# Tuning a minibinder against a Rieske domain protein

The target is a Rieske domain-containing protein from Dothideomycetidae, possibly a single domain of it, and the binder is a helical miniprotein of 79 residues.

Target: MNSSNWLYAGPSSSIPDLSTSNTPTSDTKFTSADSSSPPPCLILSLAASPPAALTPSAASLTIAPEPQLLIFRYRSKIHAIDHSCPHQSYPLSDGSIYDIEDFGIVLSAGIACPKHGWTFDLFTGESDRGGYKLGVWDVEVRGEEVWVRRRPKKKRIG

Starting binder: QRELAERLIRFFSEYDDADELRAELLRFLRRGGYREFRFRFRRSAAREERDPEARRRRFRRFARYARENPDEFRAFVAQ

Co-folded model of the target and the binder:
Amino acid sequence: MNSSNWLYAGPSSSIPDLSTSNTPTSDTKFTSADSSSPPPCLILSLAASPPAALTPSAASLTIAPEPQLLIFRYRSKIHAIDHSCPHQSYPLSDGSIYDIEDFGIVLSAGIACPKHGWTFDLFTGESDRGGYKLGVWDVEVRGEEVWVRRRPKKKRIG
Amino acid sequence: QRELAERLIRFFSEYDDADELRAELLRFLRRGGYREFRFRFRRSAAREERDPEARRRRFRRFARYARENPDEFRAFVAQ
Repeated sequence: MNSSNWLYAGPSSSIPDLSTSNTPTSDTKFTSADSSSPPPCLILSLAASPPAALTPSAASLTIAPEPQLLIFRYRSKIHAIDHSCPHQSYPLSDGSIYDIEDFGIVLSAGIACPKHGWTFDLFTGESDRGGYKLGVWDVEVRGEEVWVRRRPKKKRIG
Repeated sequence: QRELAERLIRFFSEYDDADELRAELLRFLRRGGYREFRFRFRRSAAREERDPEARRRRFRRFARYARENPDEFRAFVAQ
């Protein structure tokens, strides 16, 4: 088994937590409080070898012609997802993160694409409407380093 | 309480089928699990789910939460 399929994504400290409280939220955005600051996320182009970090302007809101990862921290967990919405490639960095509450607890989180309203679970990639599945990557934090790996295809259950 | 949470975590690890997991969990709660957890879970679990796949996603989320957040889950079960 080849264990070298992990890709280095960047330092853990470069990814601030987007969440601001423990209360459930419905609309957390990838925006900085100061418009002169970069977005609080990391975007990697997968077209390069090794993958290359993109500036926000290079990641363009309306274009996702090359494979890109969107990496961010929410409620203490680092997530790595395909940057393009699986429906029609709209950049998910323009979307919003919301909590998924059930059984009296916050079980999970989702991301909503603003283009056509598709939503996806950030841990499983499953859409609440079916039909499309978001690419969700494995994340390992090794000391100060963030490493990501394309998730192997799995059965719907777990 | 810690023992209960560990049994539930092991339980979630043993089942691949979300419908089977749901049935086993509800049967477990009828045997008198922690009162506060049982109350919250039973109220939410009794909610009608029309779409079988939505029901399966709901319980897969719960199982994943328990497996990946054992300290939080143990605390919730104990409270």

The site has a hydrophobic patch, formed by the target's loop residue F103 and strand residues I100, I105 and L107, along with the acidic residues D102, D121, E126 and D128. The binder meets it mainly through the arginines and aromatic residues of helix 4, with further contacts from helices 3 and 5.

All structures and outcomes here are predicted rather than measured. Each trial alters the incumbent, the best design so far, and is compared with it. Substitutions are always in the binder.

## Trial 1: D16P

D16, in a binder loop, grazes target I157. With proline here the design ranks about level, and the incumbent stays. P16 has no lasting target contact, while binder R57 gains a hydrogen bond to the backbone of target S127. The aspartate appears dispensable.

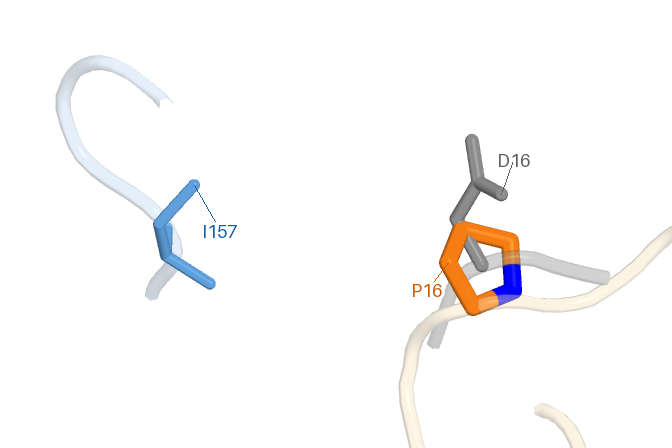
D16P near target I157, with the old side chain gray, the new one orange and target residues blue. Only one of the repeated predictions is pictured each time, with dashes for its possible hydrogen bonds; the text counts only contacts that most of the models share.

## Trial 2: D16E

Glutamate lengthens the same side chain beside target I157 and keeps its charge. The ranking hardly moves, so D16 remains. E16 only brushes target K155 and I157, again suggesting a peripheral position.

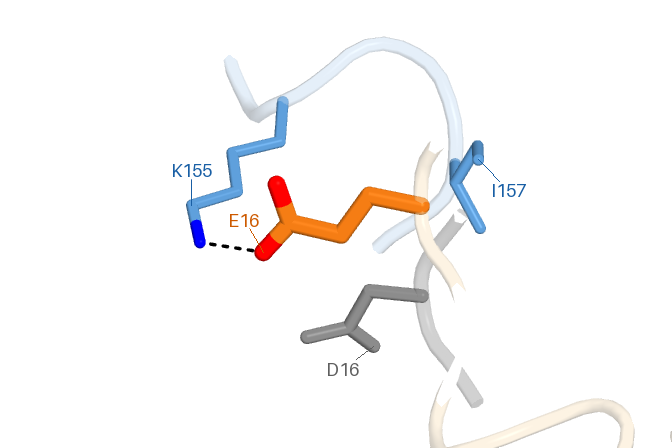
D16E with target K155 and I157.

## Trial 3: A18L and E68N

A18 in helix 2 has no lasting target contact, and E68 in helix 4 skims target F123. Substituting leucine and asparagine gives a design that ranks lower. It cannot be placed reliably on the target, so contacts offer no explanation, and neither substitution can be singled out.

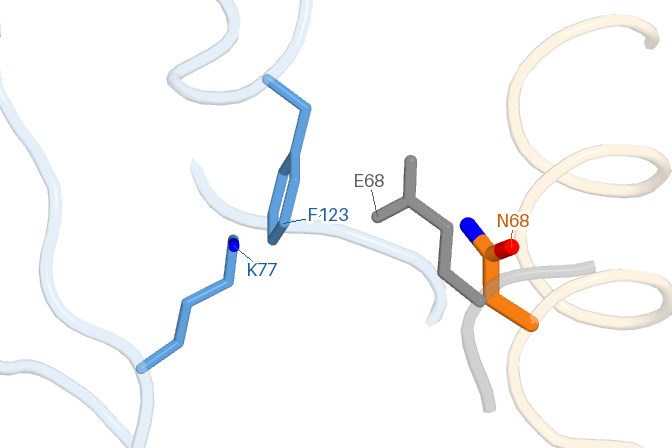
E68N with target K77 and F123.

## Trial 4: D17G

Glycine removes the side chain of loop residue D17, which lightly touches target I157. The variant ranks far lower, and its position on the target is uncertain. So faint a contact does not explain the drop. Aspartate often caps the start of a helix, so D17 may instead steady the binder's helix 2.

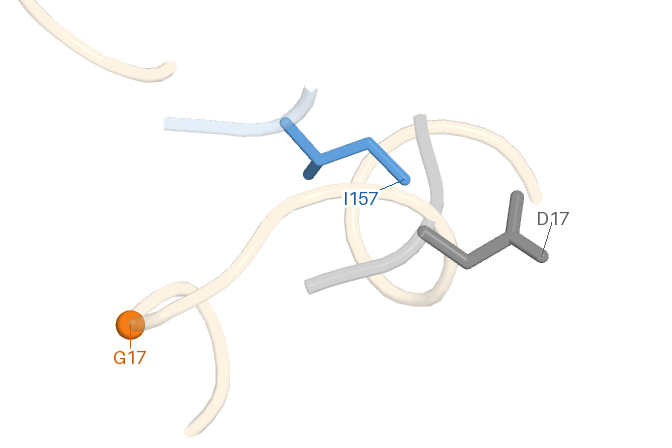
D17G overlaid on the incumbent's pose, near target I157.

## Trial 5: F41Y and E53K

F41Y adds a hydroxyl to a helix 3 ring that rests against target F103, while E53K reverses a helix 4 charge close to target E126. The pair is inferior by the score and has no dependable binding geometry. A poorly accommodated hydroxyl might outweigh any relief of charge repulsion, but the effects cannot be separated.

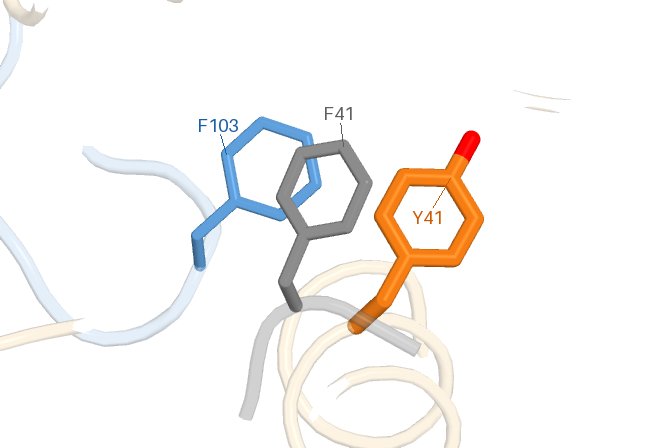
F41Y with target F103.

## Trial 6: A45I

A45 in helix 3 only just reaches target F103. Isoleucine at this position ranks higher, and the variant becomes the incumbent. I45 lies against the F103 ring, where its larger, branched side chain probably buries hydrophobic surface that alanine leaves open.

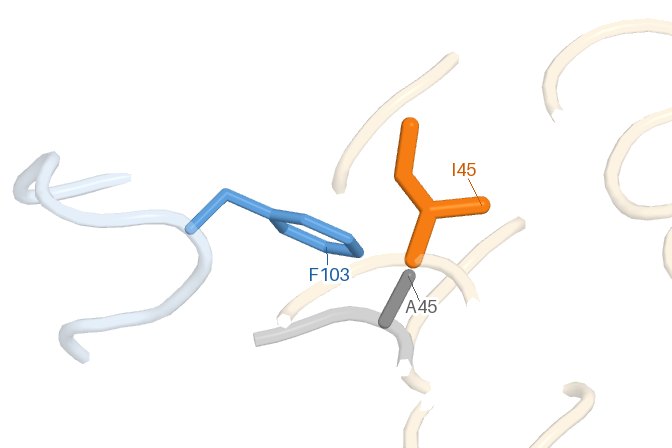
A45I with target F103.

## Trial 7: S44E and Y65F

S44 in helix 3 contacts target F103, and Y65 in helix 4 covers target I105 and L107. With glutamate and phenylalanine in their places the rank is essentially unchanged, and neither is kept. Both preserve the packing, although E44 brings negative charge near target D102. The substitutions could each be neutral, or they could offset one another.

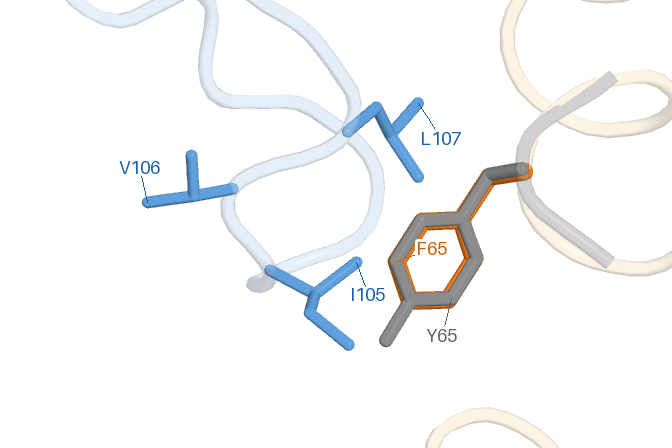
Y65F with target I105, V106 and L107.

## Trial 8: R57Y

R57 in helix 4 lies along target E126 and D128 and donates a hydrogen bond to the D128 backbone. Tyrosine here is far inferior by the score. No trustworthy complex emerges, plausibly because a rigid, neutral ring cannot replace a flexible, positive side chain against this acidic loop.

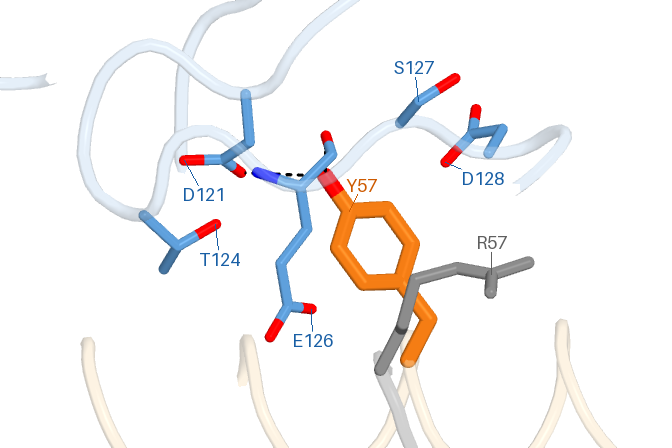
R57Y with target D121, T124, E126, S127 and D128.

## Trial 9: F62L and Y65F

In helix 4, F62 touches target F103, I105 and L107, while Y65 touches target I105 and L107. The design with leucine and phenylalanine ranks higher, and both join I45 in the incumbent.

L62 contacts target F103 and L107, F65 keeps the tyrosine's partners, and binder F76 now meets target G104. The smaller leucine may let neighboring side chains settle onto the patch, though this trial alone cannot divide the credit.

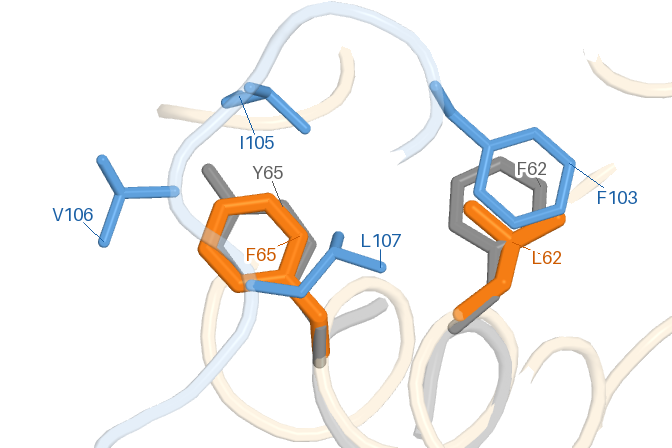
F62L and Y65F with target F103, I105, V106 and L107.

## Trial 10: R64I

R64 in helix 4 hydrogen-bonds to the backbone of target L107 and leans on target F123, but it also lies near the positive target K77. Replacing it with isoleucine ranks lower. I64 makes only glancing contact with target F123, T124 and I157. The lost hydrogen bond and packing seem to outweigh both the relieved repulsion and a salt bridge gained between binder R47 and target D102.

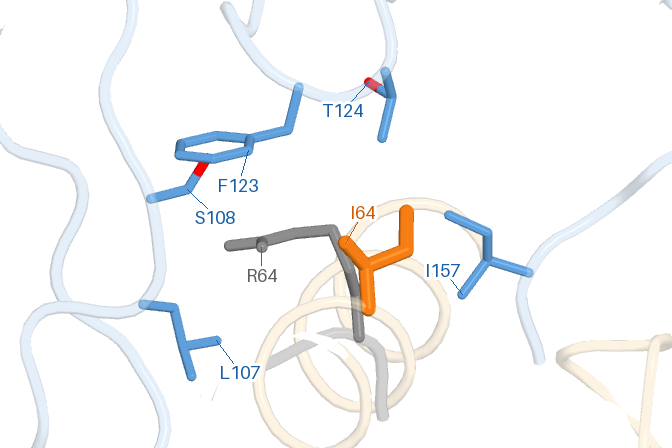
R64I with target L107, S108, F123, T124 and I157.

## Trial 11: S44G

Glycine removes the helix 3 serine side chain that sits against target F103. The result is superior by the score, and G44 is carried forward. It scarcely touches F103, but binder R40 now contacts target G104, and binder R47 forms a salt bridge with target D102. Glycine usually costs helix stability, yet here the freed space may let the helix seat better.

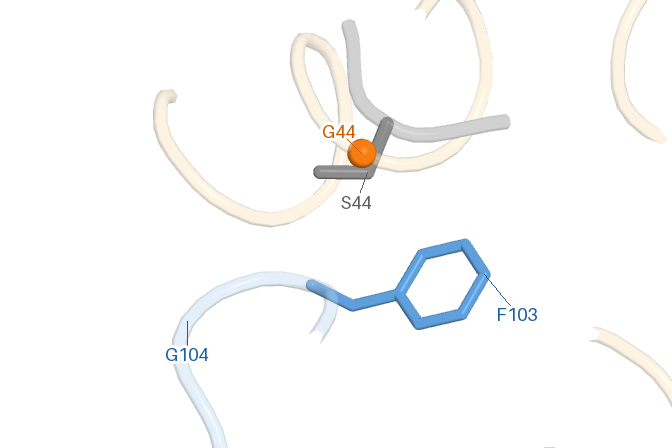
S44G with target F103 and G104.

## Trial 12: L62F

L62, which contacts target F103 and L107, returns to the original phenylalanine. The design ranks far lower, and leucine stays.

F62 touches the same residues, and binder R58 and R61 gain packing against target D102 and S108, respectively. However, binder R40 and F76 both lose target G104, as though the larger ring props them away. This single substitution isolates position 62 and supports leucine's value, at least alongside G44.

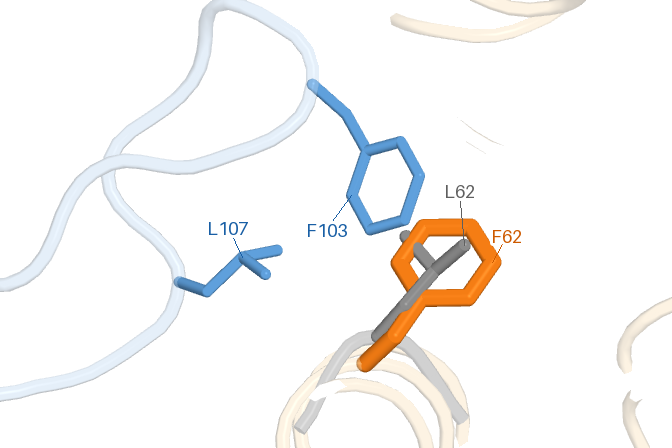
L62F with target F103 and L107.

## Trial 13: R61V

R61 in helix 4 rests on target I100 and forms salt bridges with target D121 and D128. The valine variant is far inferior by the score and cannot be positioned with confidence. A short, uncharged side chain presumably cannot span the hydrophobic surface and pair with the acids as arginine does.

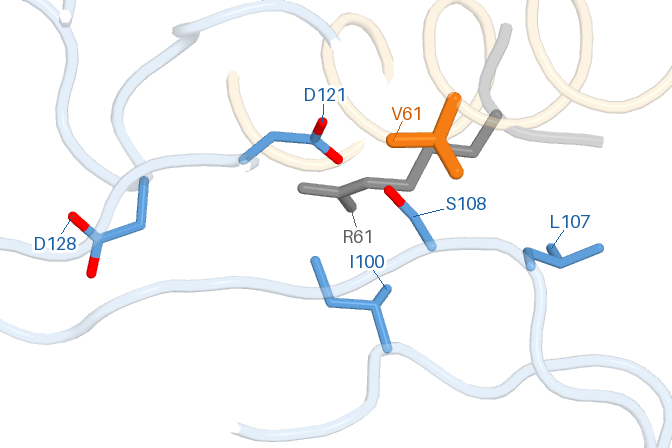
R61V with target I100, L107, S108, D121 and D128.

## Trial 14: E72R

E72 in helix 5 has no persistent target contact. Reversing its charge leaves the rank about where it was, and the incumbent stands. R72 merely grazes target V106, so charge seems to matter little at this edge.

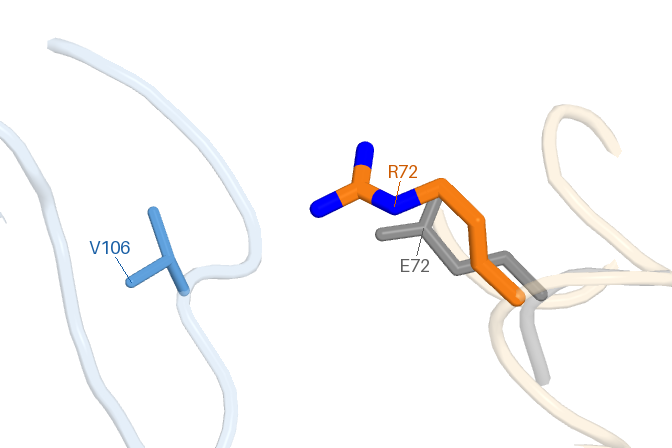
E72R with target V106.

## Trial 15: R64N

Asparagine replaces the arginine that bonds to the backbone of target L107 and lies against target F123. This variant ranks lower. N64 keeps only a faint contact with F123, and binder R60 comes near the like-charged target R156. Since both a polar and a hydrophobic replacement fall short, position 64 probably needs length as well as a hydrogen bond donor.

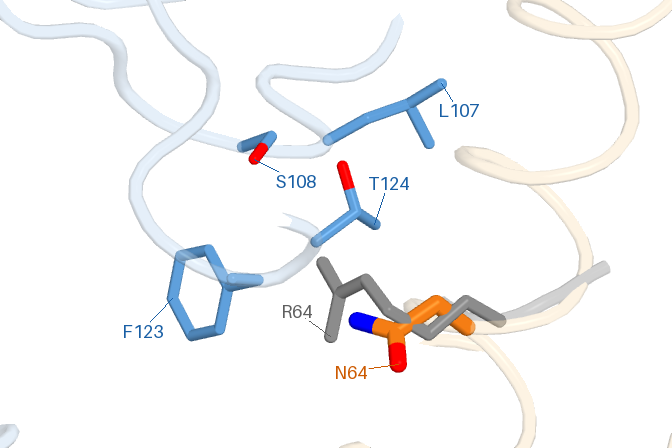
R64N with target L107, S108, F123 and T124.

## Trial 16: R60Y

R60 in helix 4 forms a salt bridge with target E126. With tyrosine in its place, the design is inferior by the score.

Y60 settles against target T124, binder R56 takes over the bridge to E126, and binder R61 adds contacts with target L107 and S108. Meanwhile, binder R47 loses its bridge to target D102. The added contacts apparently do not make up for the original charge pairing.

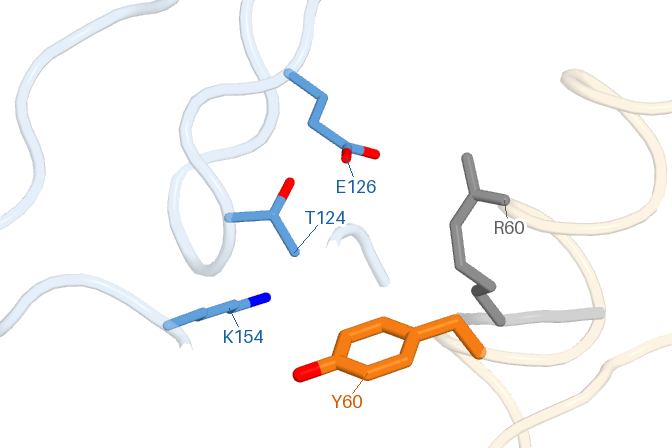
R60Y with target T124, E126 and K154.

## Trial 17: F59L and F76V

F59 in helix 4 contacts target F103, and F76 in helix 5 covers target G104 and I105. Shrinking them to leucine and valine ranks lower. L59 hardly reaches F103, V76 retains only I105, and the bridge from binder R47 to target D102 disappears. Thinner coverage of the patch is a likely cause, but neither substitution is tested alone.

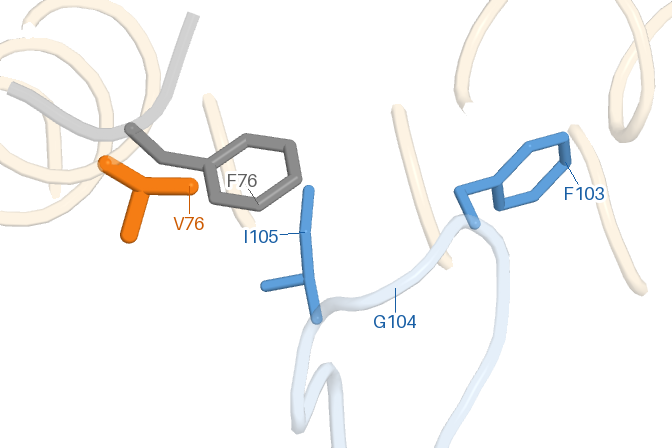
F76V with target F103, G104 and I105.

## Trial 18: F59M

Flexible methionine replaces the F59 ring beside target F103. The design ranks about equal to the incumbent, which is retained. M59 has no stable target contact, and binder R40 and F76 lose target G104, so the contacts do not explain the even result. Those G104 contacts are therefore unlikely to be the whole explanation for trial 12.

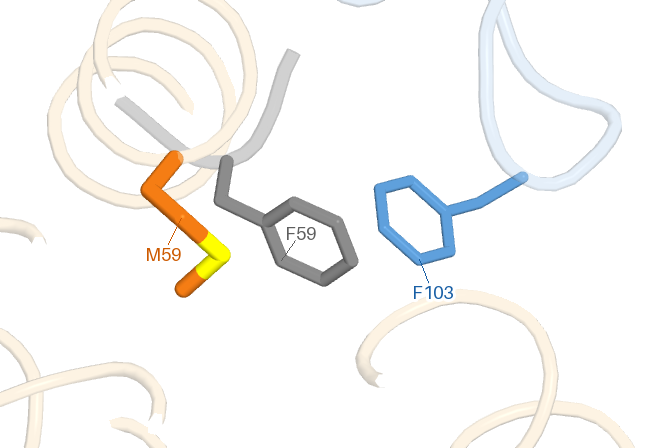
F59M with target F103.

## The resulting design: S44G, A45I, F62L and Y65F

The best design is the incumbent from trial 11. It ranks far higher than the start, and its interface is predicted with confidence.

Final binder: QRELAERLIRFFSEYDDADELRAELLRFLRRGGYREFRFRFRRGIAREERDPEARRRRFRRLARFARENPDEFRAFVAQ

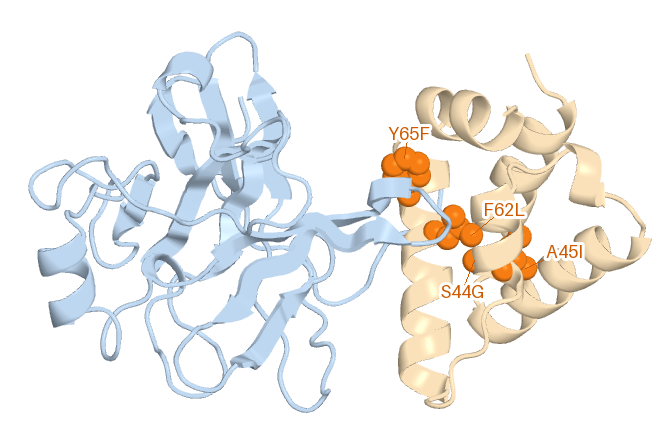
The final complex, with the target pale blue, the binder pale orange and the side chains that differ from the start as orange spheres.

## What this target wants from a binder

The predictions favor a closely fitted hydrophobic surface around target F103, supplied by binder F41, I45, F59 and L62, with F41 also making a backbone hydrogen bond to it. Size preferences are local: isoleucine outranks alanine at 45, whereas the smaller residue is preferred at 44 (glycine) and 62 (leucine). Position 59 tolerates methionine. Binder F65 and F76 extend the cover across target G104, I105 and L107, although their individual contributions are not isolated.

Around this patch, the predictions favor long, positive side chains. Binder R57 and R61, which meet the target's acidic D121, E126 and D128, are the most costly to replace among the arginines tested. Binder R60 pairs with target E126, and binder R64 reaches the backbone of target L107. Binder R47 and R58 pair with target D102 but are untested.

For predicted binding, avoid short or neutral replacements at binder positions 57, 60, 61 and 64, phenylalanine at 62, glycine at 17, and shrinking 59 and 76 together. The substitutions tried at peripheral positions 16 and 72 offer little, and the modelled gains all come from adjusting the fit at the hydrophobic patch.